The antitoxin HigA poses a problem of mixed chemistry. Its surface at this site is rich in aspartate and glutamate, with aromatic and aliphatic side chains set among them. A binder has to cover the oily patches without cutting the neighboring charges off from both water and polar partners.

The target sequence: MKLKPIHTEQDYEEALAEVDKLFDAKPGTAKGDKLEILVTLIEAYEAKELPISDPTPVDYLVYLMESRGMSRQELGEYIGGKSRVSEILNGKRDLTLNMIRRLHFDLGISADLLISPVAINEVNNAMSCRKPR

The starting minibinder, 64 residues long: MAQELIAEIRERGYNLHFFSRRYGKHLFFGVRIINRKGREVAVYHRRSFQRLLIRALRFVERNQ

Predicted starting complex, target first:
């Protein structure tokens, strides 16, 4: 199977389909080398055509609960109760600094994604969506 | 919203198994889609959780 440049959304999806097949390839093998090149090409296309945004803090919490098999009750032990978890997941309450610290230090969750400026972005809708730097 | 997309996929009779893996400096979000018979019918890897869920939903919609 031959590597090709990524110029279109179809090329991009085809490259991702190859990544789906090759994801477990070992480094230093022919398949591992192909995977490395595909990821490089995919990154270049995304930087140019499809800027990747971080998930909102709520979406990130949903991901963590699903990937770790955690219930709202289990997460509530760190946040101050199951009902508070539900309020946060429904957008009725923001994460506090104390909650973020407990999630970060006790569960190993990235603080960067928990302090994402989702609320700032919602308040500052007038700000242009230009690239940082 | 992630919760709504996940709920829709599950309501159509599929289970989801989420994972993540780093490849070099890149974090990939992954999902395995499991049918009612307990068989893995798809696996996807994306750089964005939202794009991962959208791709999973497209699979489910096409396989009604």
């Amino acid at each position: 199977m031959k590597l090709k440049p990524i110029h279109t959304e179809q090329d991009y999806e085809e490259a991702l389909a190859e990544v789906d097949k090759l994801f477990d390839a070992k480094p230093g093998t022919a398949k591992g080398d192909k995977l490395e090149i595909l990821v490089t090409l995919i990154e270049a296309y995304e930087a140019k055509e499809l800027p990747i945004s971080d998930p909102t803090p709520v979406d990130y919490l949903v991901y963590l609960m699903e990937s770790r098999g955690m219930s709202r009750q289990e997460l509530g032990e760190y946040i101050g109760g199951k009902s508070r978890v539900s309020e946060i997941l429904n957008g009725k309450r923001d994460l506090t600094l104390n909650m973020i610290r407990r999630l970060h230090f006790d569960l190993g969750i990235s603080a960067d994604l928990l302090i994402s400026p989702v609320a700032i972005n919602e308040v500052n809708n007038a700000m242009s969506c230009r690239k940082p730097r | 919203m992630a919760q709504e997309l996940i709920a829709e996929i599950r309501e159509r009779g599929y289970n989801l198994h989420f994972f993540s893996r780093r490849y070099g400096k890149h974090l990939f979000f992954g999902v395995r889609i499991i049918n009612r018979k307990g068989r893995e019918v798809a696996v996807y890897h994306r750089r964005s959780f939202q794009r991962l869920l959208i791709r999973a939903l497209r699979f489910v919609e096409r396989n009604q």

All structures and binding effects here are computed, and none has been tested experimentally. Each candidate mutates the parent, the best binder so far. Residues belong to the binder unless marked as the target's.

## Candidate 1: Two valines

Problem: Ile6 rests against target Glu66, while Arg21 touches target Phe23 and pairs with target Asp24. Would skipping Ile6→Val and Arg21→Val mean missing a better binder?

Solution: No, predicted binding declines. Val21 keeps the ring contact but loses the salt bridge, and Val6 only grazes its partner. Either shortening could be responsible.

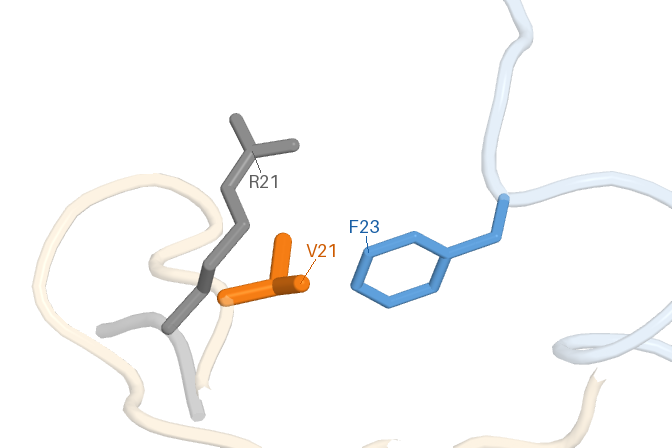
Arg21→Val near target Phe23, with the old binder overlaid on the new pose, the old side chain gray, the new orange and the target blue. The close-ups each come from a single predicted structure, whose polar contacts are dashed; the description keeps to bonds found in a majority of the models.

## Candidate 2: Positions 3 and 26

Problem: Gln3 touches target Val62 and hydrogen-bonds to the target's Arg72 and Leu89 backbone. His26 lies against target Val39 and Glu43, hydrogen-bonding to the latter. Is Gln3→Met with His26→Tyr predicted to bind better?

Solution: No, it is predicted comparable, and the parent stays. Met3 contacts target Val62 and Leu89, and Tyr26 keeps its predecessor's neighbors. Packing may offset the hydrogen bonds both positions lose.

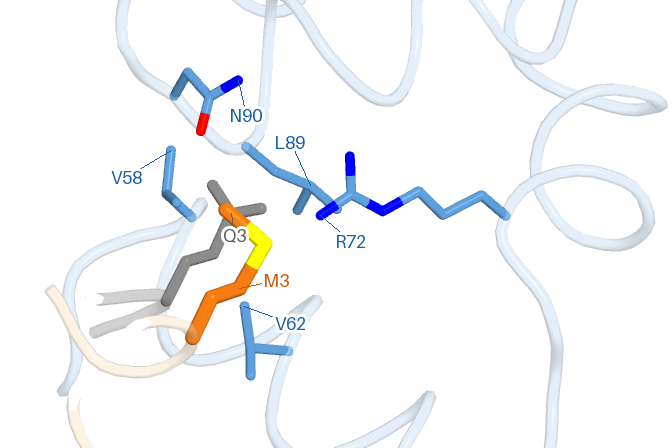
Gln3→Met among target Val62, Arg72 and Leu89.

## Candidate 3: A strand glycine

Problem: Gly30, in the second strand, makes no lasting target contact. Does Gly30→Ile reduce binding?

Solution: No, predicted binding increases, and this becomes the parent. Ile30 reaches target Phe23, as does binder Tyr23, which gives up a backbone bond to target Gly32. Isoleucine suits strands and probably helps bury the target's ring.

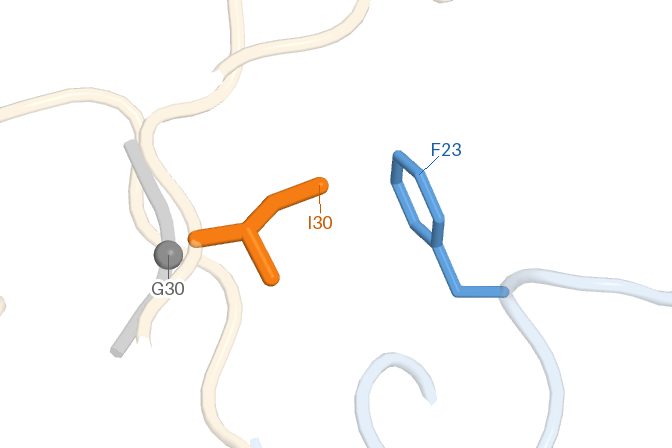
Gly30→Ile beside target Phe23.

## Candidate 4: Four larger side chains

Problem: Ala2 touches target Asp59 and Val62, Ser20 hydrogen-bonds to target Tyr63, His26 bonds to target Glu43, and Gln50 has no regular partner. Does binding survive Ala2→Val, Ser20→His, His26→Tyr and Gln50→Arg intact?

Solution: Yes, and it is predicted to improve, so all four carry forward. His20 keeps serine's hydrogen bonds and adds packing against target Tyr63 and Leu113. Val2 and Tyr26 keep their neighbors, though Tyr26 loses the hydrogen bond, and Arg50 brushes target Asp59. Added packing may explain the gain, but no mutation can be credited alone.

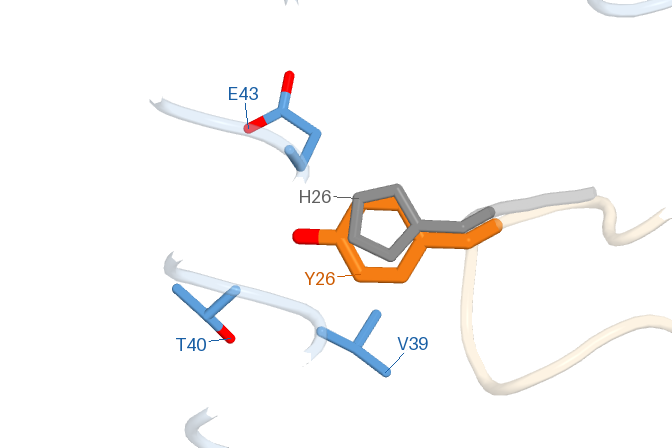
His26→Tyr near target Val39, Thr40 and Glu43.

## Candidate 5: Neighbors in the second strand

Problem: Leu27 contacts target Asp112 and Leu113, and Phe28 spans target Phe23 and Val39. Will Leu27→Val with Phe28→Ile bind worse?

Solution: Yes, the prediction is worse. Val27 retains only target Leu113, and Ile28 meets target Leu35 and Val39 but leaves target Phe23. Losing that ring-to-ring contact is one plausible cause.

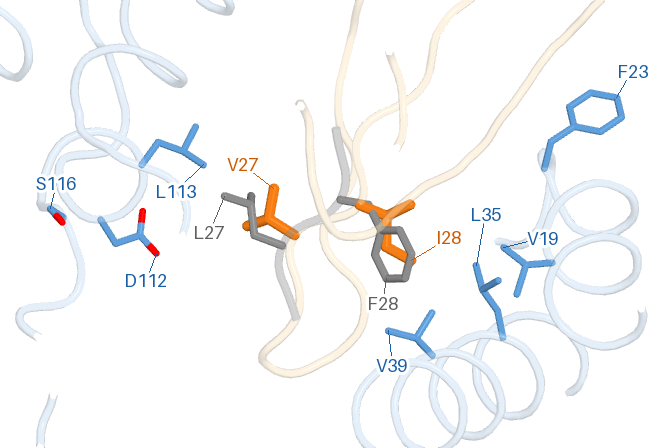
Phe28→Ile and Leu27→Val with target Phe23, Leu35, Val39, Asp112 and Leu113.

## Candidate 6: Positions 3 and 29

Problem: Gln3 now rests on target Val58 and Val62, and Phe29 on target Tyr63 and Leu113. Would dropping Gln3→Met with Phe29→Tyr mean missing a better binder?

Solution: Yes, it is predicted to bind better and becomes the parent. Met3 contacts target Val62 and Leu89, while Tyr29 stays on target Tyr63. Elsewhere, Arg51 gains hydrogen bonds to the backbone of target Leu50 and Pro51. Since the earlier pair containing Met3 is neutral, the gain may depend on Tyr29 or the changed surroundings.

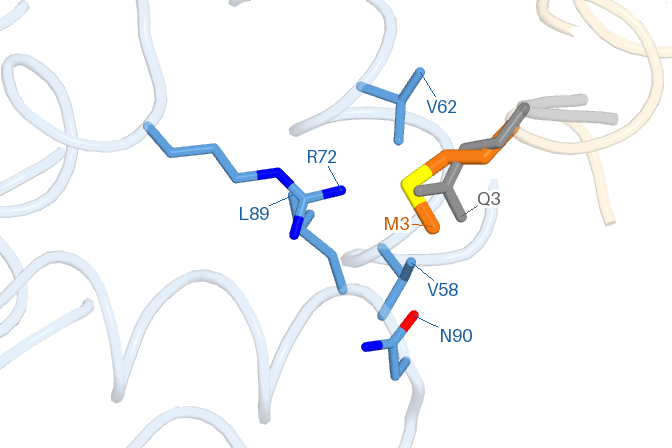
Gln3→Met with target Val58, Val62 and Leu89.

## Candidate 7: Across two strands

Problem: Phe18 covers target Tyr63, Glu66 and Ser67, and His20 bonds to target Tyr63. Tyr23 bonds to the target's Glu36 backbone, and Arg46 pairs with target Asp20. Do Phe18→Leu, His20→Thr, Tyr23→Val and Arg46→Met make a better predicted binder?

Solution: No, it is predicted worse. All four still pack against the target, but Leu18 misses target Ser67, Thr20 and Val23 lose side-chain hydrogen bonds, and Met46 cannot form the salt bridge. These losses probably add up.

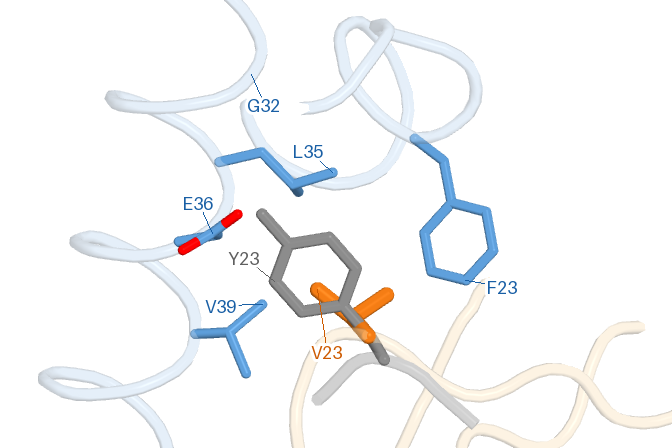
Tyr23→Val near target Phe23, Leu35, Glu36 and Val39.

## Candidate 8: The loop arginine

Problem: Arg47 lies along target Glu43 and Ile52 and forms a salt bridge with target Glu46. Does Arg47→His reduce binding?

Solution: Yes, predicted binding falls sharply. His47 manages a hydrogen bond to target Glu46 but no longer reaches target Ile52. Shorter and mostly neutral, histidine seems a poor substitute in this acidic patch.

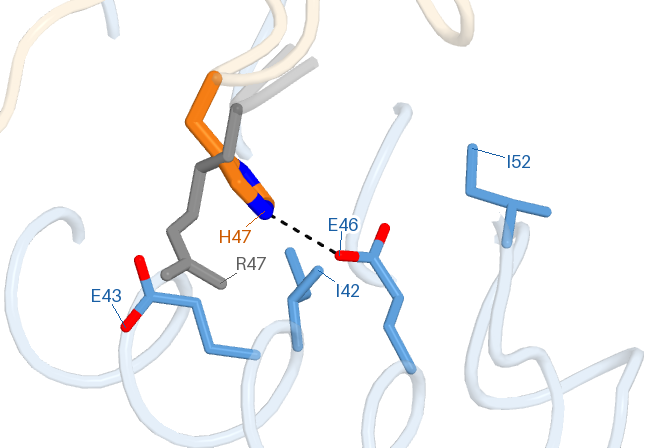
Arg47→His among target Glu43, Glu46 and Ile52.

## Candidate 9: Positions 20 and 50

Problem: His20 bonds to target Tyr63 through both backbone and side chain, and Arg50 now pairs with target Asp59. Does binding survive His20→Pro and Arg50→Gln intact?

Solution: No, it is predicted to weaken greatly. Pro20 hardly reaches target Tyr63, and Gln50 has no lasting contact. Proline lacks a backbone NH and fits strands poorly, which may compound the lost salt bridge.

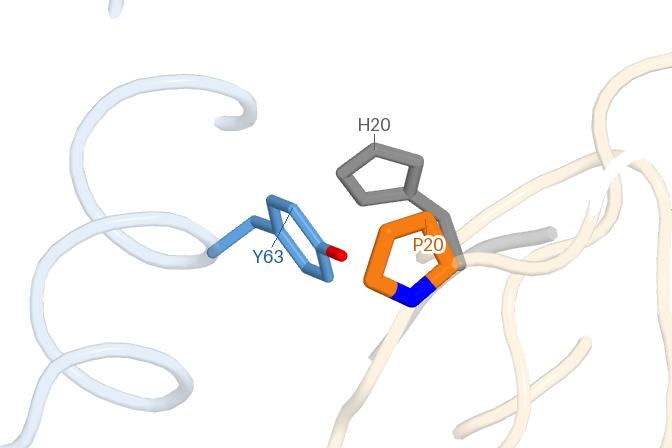
His20→Pro beside target Tyr63.

## Candidate 10: Four polar positions

Problem: His20, Tyr23 and His45 hydrogen-bond to target Tyr63, Glu36 and Asp20 respectively, and Arg51 to target Leu50 and Pro51. Will a variant with His20→Pro, Tyr23→Arg, His45→Arg and Arg51→Ala bind worse?

Solution: Yes, it is predicted far worse. The modeled placement is too uncertain to read contacts from, so no single mutation can be blamed.

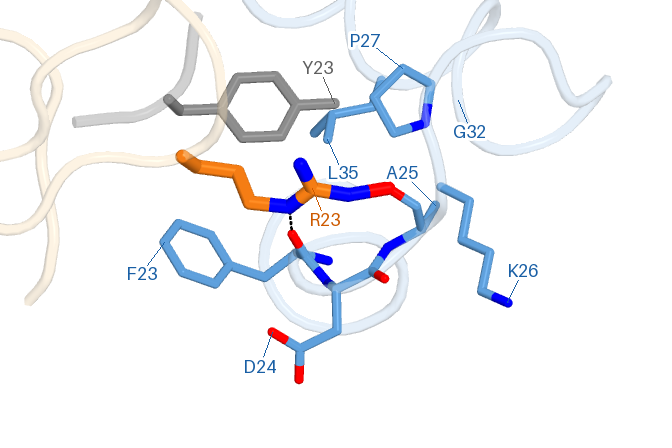
Tyr23→Arg with target Phe23, Asp24 and Leu35.

## Candidate 11: Helix and sheet

Problem: Met3 contacts target Val62 and Leu89, and Tyr29 contacts target Tyr63. Val43 grazes target Asp20, with which Arg46 pairs. Would discarding the combination of Met3→Asn, Tyr29→Trp, Val43→Gln and Arg46→Ile cost us a better binder?

Solution: No, predicted binding declines steeply. Trp29 adds target Pro55 and Tyr60, but Asn3 and Gln43 make only glancing contact, Ile46 loses the salt bridge, and Arg51 loses its bonds to the target backbone. The losses apparently outweigh any benefit from the larger ring.

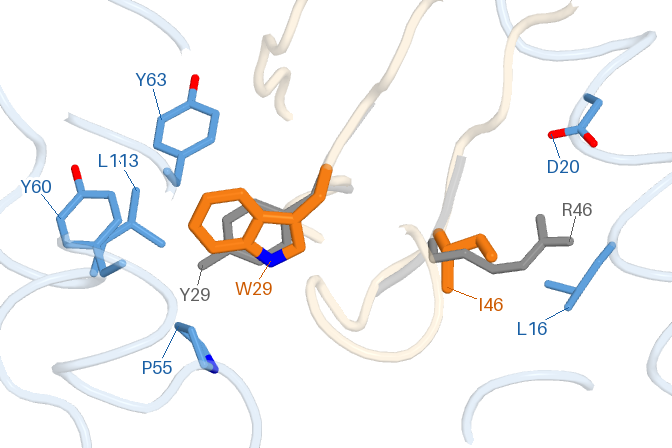
Tyr29→Trp and Arg46→Ile with target Leu16, Asp20, Pro55, Tyr60 and Tyr63.

## Candidate 12: Redistributing charge

Problem: Met3 sits on target Val62 and Leu89, His20 on target Tyr63, His45 on target Asp20 and Phe23, and Arg51 on target Leu50. Are Met3→Glu, His20→Leu, His45→Arg and Arg51→Ala predicted to improve binding?

Solution: No, the prediction is much worse, and no reliable arrangement emerges. Placing a charge by a nonpolar patch while removing hydrogen-bonding groups could be costly, but there are no dependable contacts to check.

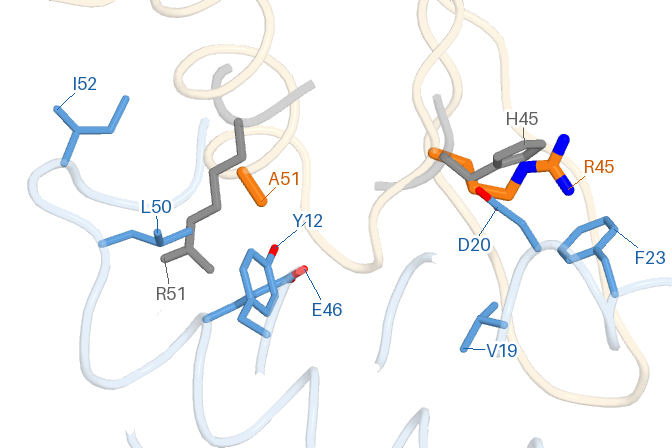
His45→Arg and Arg51→Ala with target Asp20, Phe23 and Leu50.

## Candidate 13: Three rings and an arginine

Problem: His20 bonds to target Tyr63, Tyr26 covers target Val39 and Glu43, His45 bonds to target Asp20, and Arg50 pairs with target Asp59. Do His20→Pro, Tyr26→Phe, His45→Arg and Arg50→Gln reduce binding?

Solution: Yes, the predicted loss is large. The binder shifts, putting Phe26 against target Glu36 and Val39, and Gln50 against target Ile52. Arg45 forms a salt bridge with target Asp20, but this seems insufficient to replace the polar bonds lost at positions 20, 45 and 50.

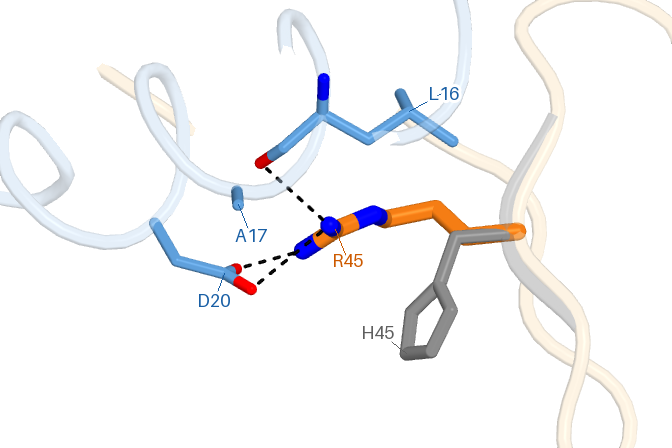
His45→Arg near target Leu16 and Asp20, with the old binder overlaid on the new pose.

## Candidate 14: Larger aromatics

Problem: Ile30 rests on target Phe23, and Phe49 on target Tyr63. Does binding come through Ile30→Tyr and Phe49→Trp intact?

Solution: No, modeled binding weakens. Trp49 adds target Asp59 and Val62, while Tyr30 leaves target Phe23 to hydrogen-bond with target Asp20. Binder Tyr23 also loses its hold on target Glu36 and Val39. The new contacts may be worth less than those displaced.

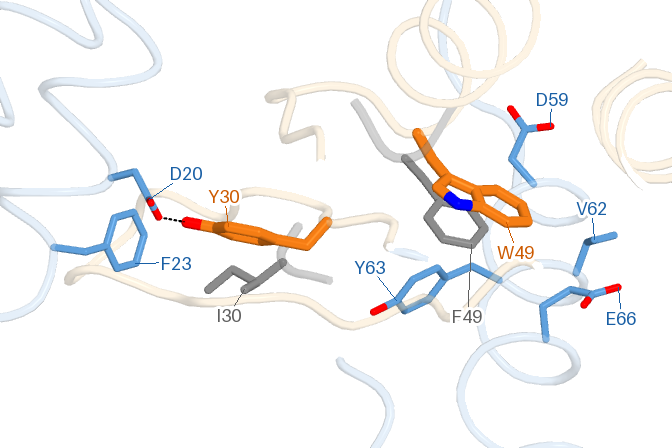
Phe49→Trp and Ile30→Tyr with target Asp20, Phe23, Asp59, Val62 and Tyr63.

## Candidate 15: One ring for another

Problem: Phe28 lies against target Phe23 and Val39. Is the Phe28→His variant going to bind worse?

Solution: Yes, it is predicted far worse. The binder moves, leaving His28 just brushing target Asp59. A smaller, polar ring probably cannot anchor it on the hydrophobic patch.

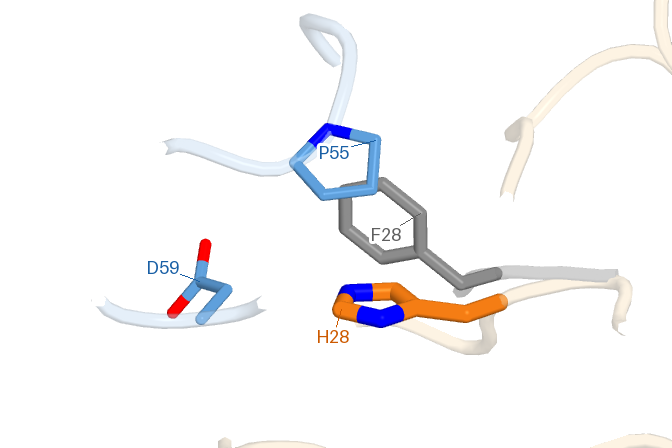
Phe28→His with target Pro55 and Asp59, the old binder overlaid on the new pose.

## Candidate 16: Terminus and loop

Problem: Met1 grazes target Leu89, and Arg47 pairs with target Glu46. Would passing over Met1→Lys with Arg47→His mean missing a better binder?

Solution: No, predicted binding drops substantially. Lys1 finds no steady partner, and His47 keeps only target Glu43. Arg47→His is similarly damaging alone, making it the likely cause.

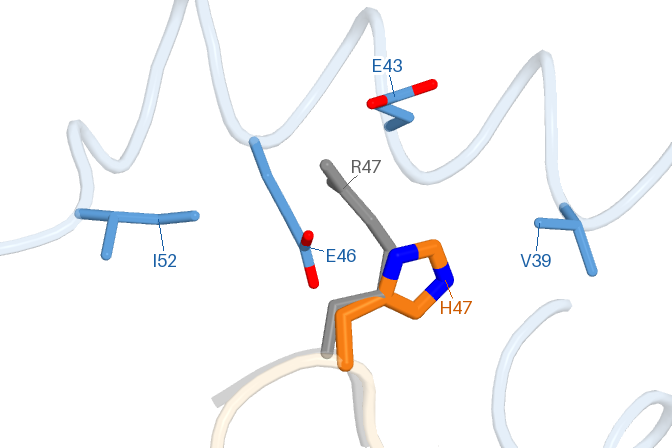
Arg47→His near target Glu43, Glu46 and Ile52.

## What HigA wants from a binder

The best design is candidate 6, with a confidently modeled interface and far better predicted binding than the start. It carries Ala2→Val, Gln3→Met, Ser20→His, His26→Tyr, Phe29→Tyr, Gly30→Ile and Gln50→Arg.

Its sequence: MVMELIAEIRERGYNLHFFHRRYGKYLFYIVRIINRKGREVAVYHRRSFRRLLIRALRFVERNQ

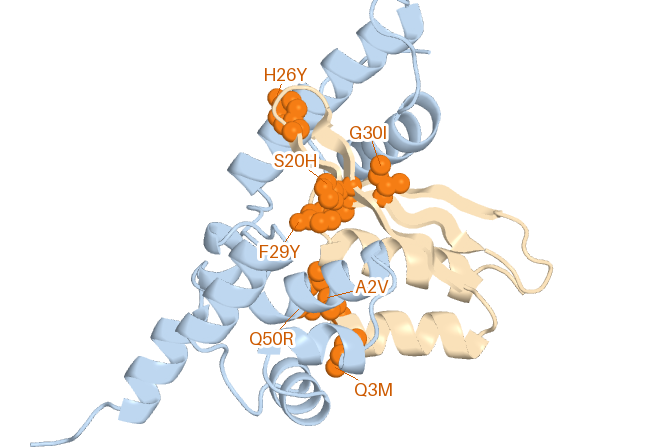
The final complex, with the target pale blue, the binder pale orange and the mutated side chains as orange spheres.

The predictions favor hydrophobic cover for target Phe23 and a long, positive side chain beside target Glu46. Phe28 and Ile30 supply the first and Arg47 the second. These are the firmest lessons, since each rests on a single mutation.

The remaining preferences are inferred from combined mutations and modeled contacts. Target Tyr63 is surrounded by the rings of Phe18, His20, Tyr29 and Phe49, with His20 also providing hydrogen bonds. Nonpolar Val2 and Met3 cover target Val62, and Tyr23 and Tyr26 cover target Val39. His45 hydrogen-bonds to target Asp20 and Arg51 to the target backbone, while arginines at positions 10, 21, 46, 50 and 58 pair with the surrounding acids.

The predictions disfavor histidine at position 28 or 47, and combinations that put proline at 20 or remove salt-bridging arginines. They favor adding packing where there is room while keeping the target's charges paired.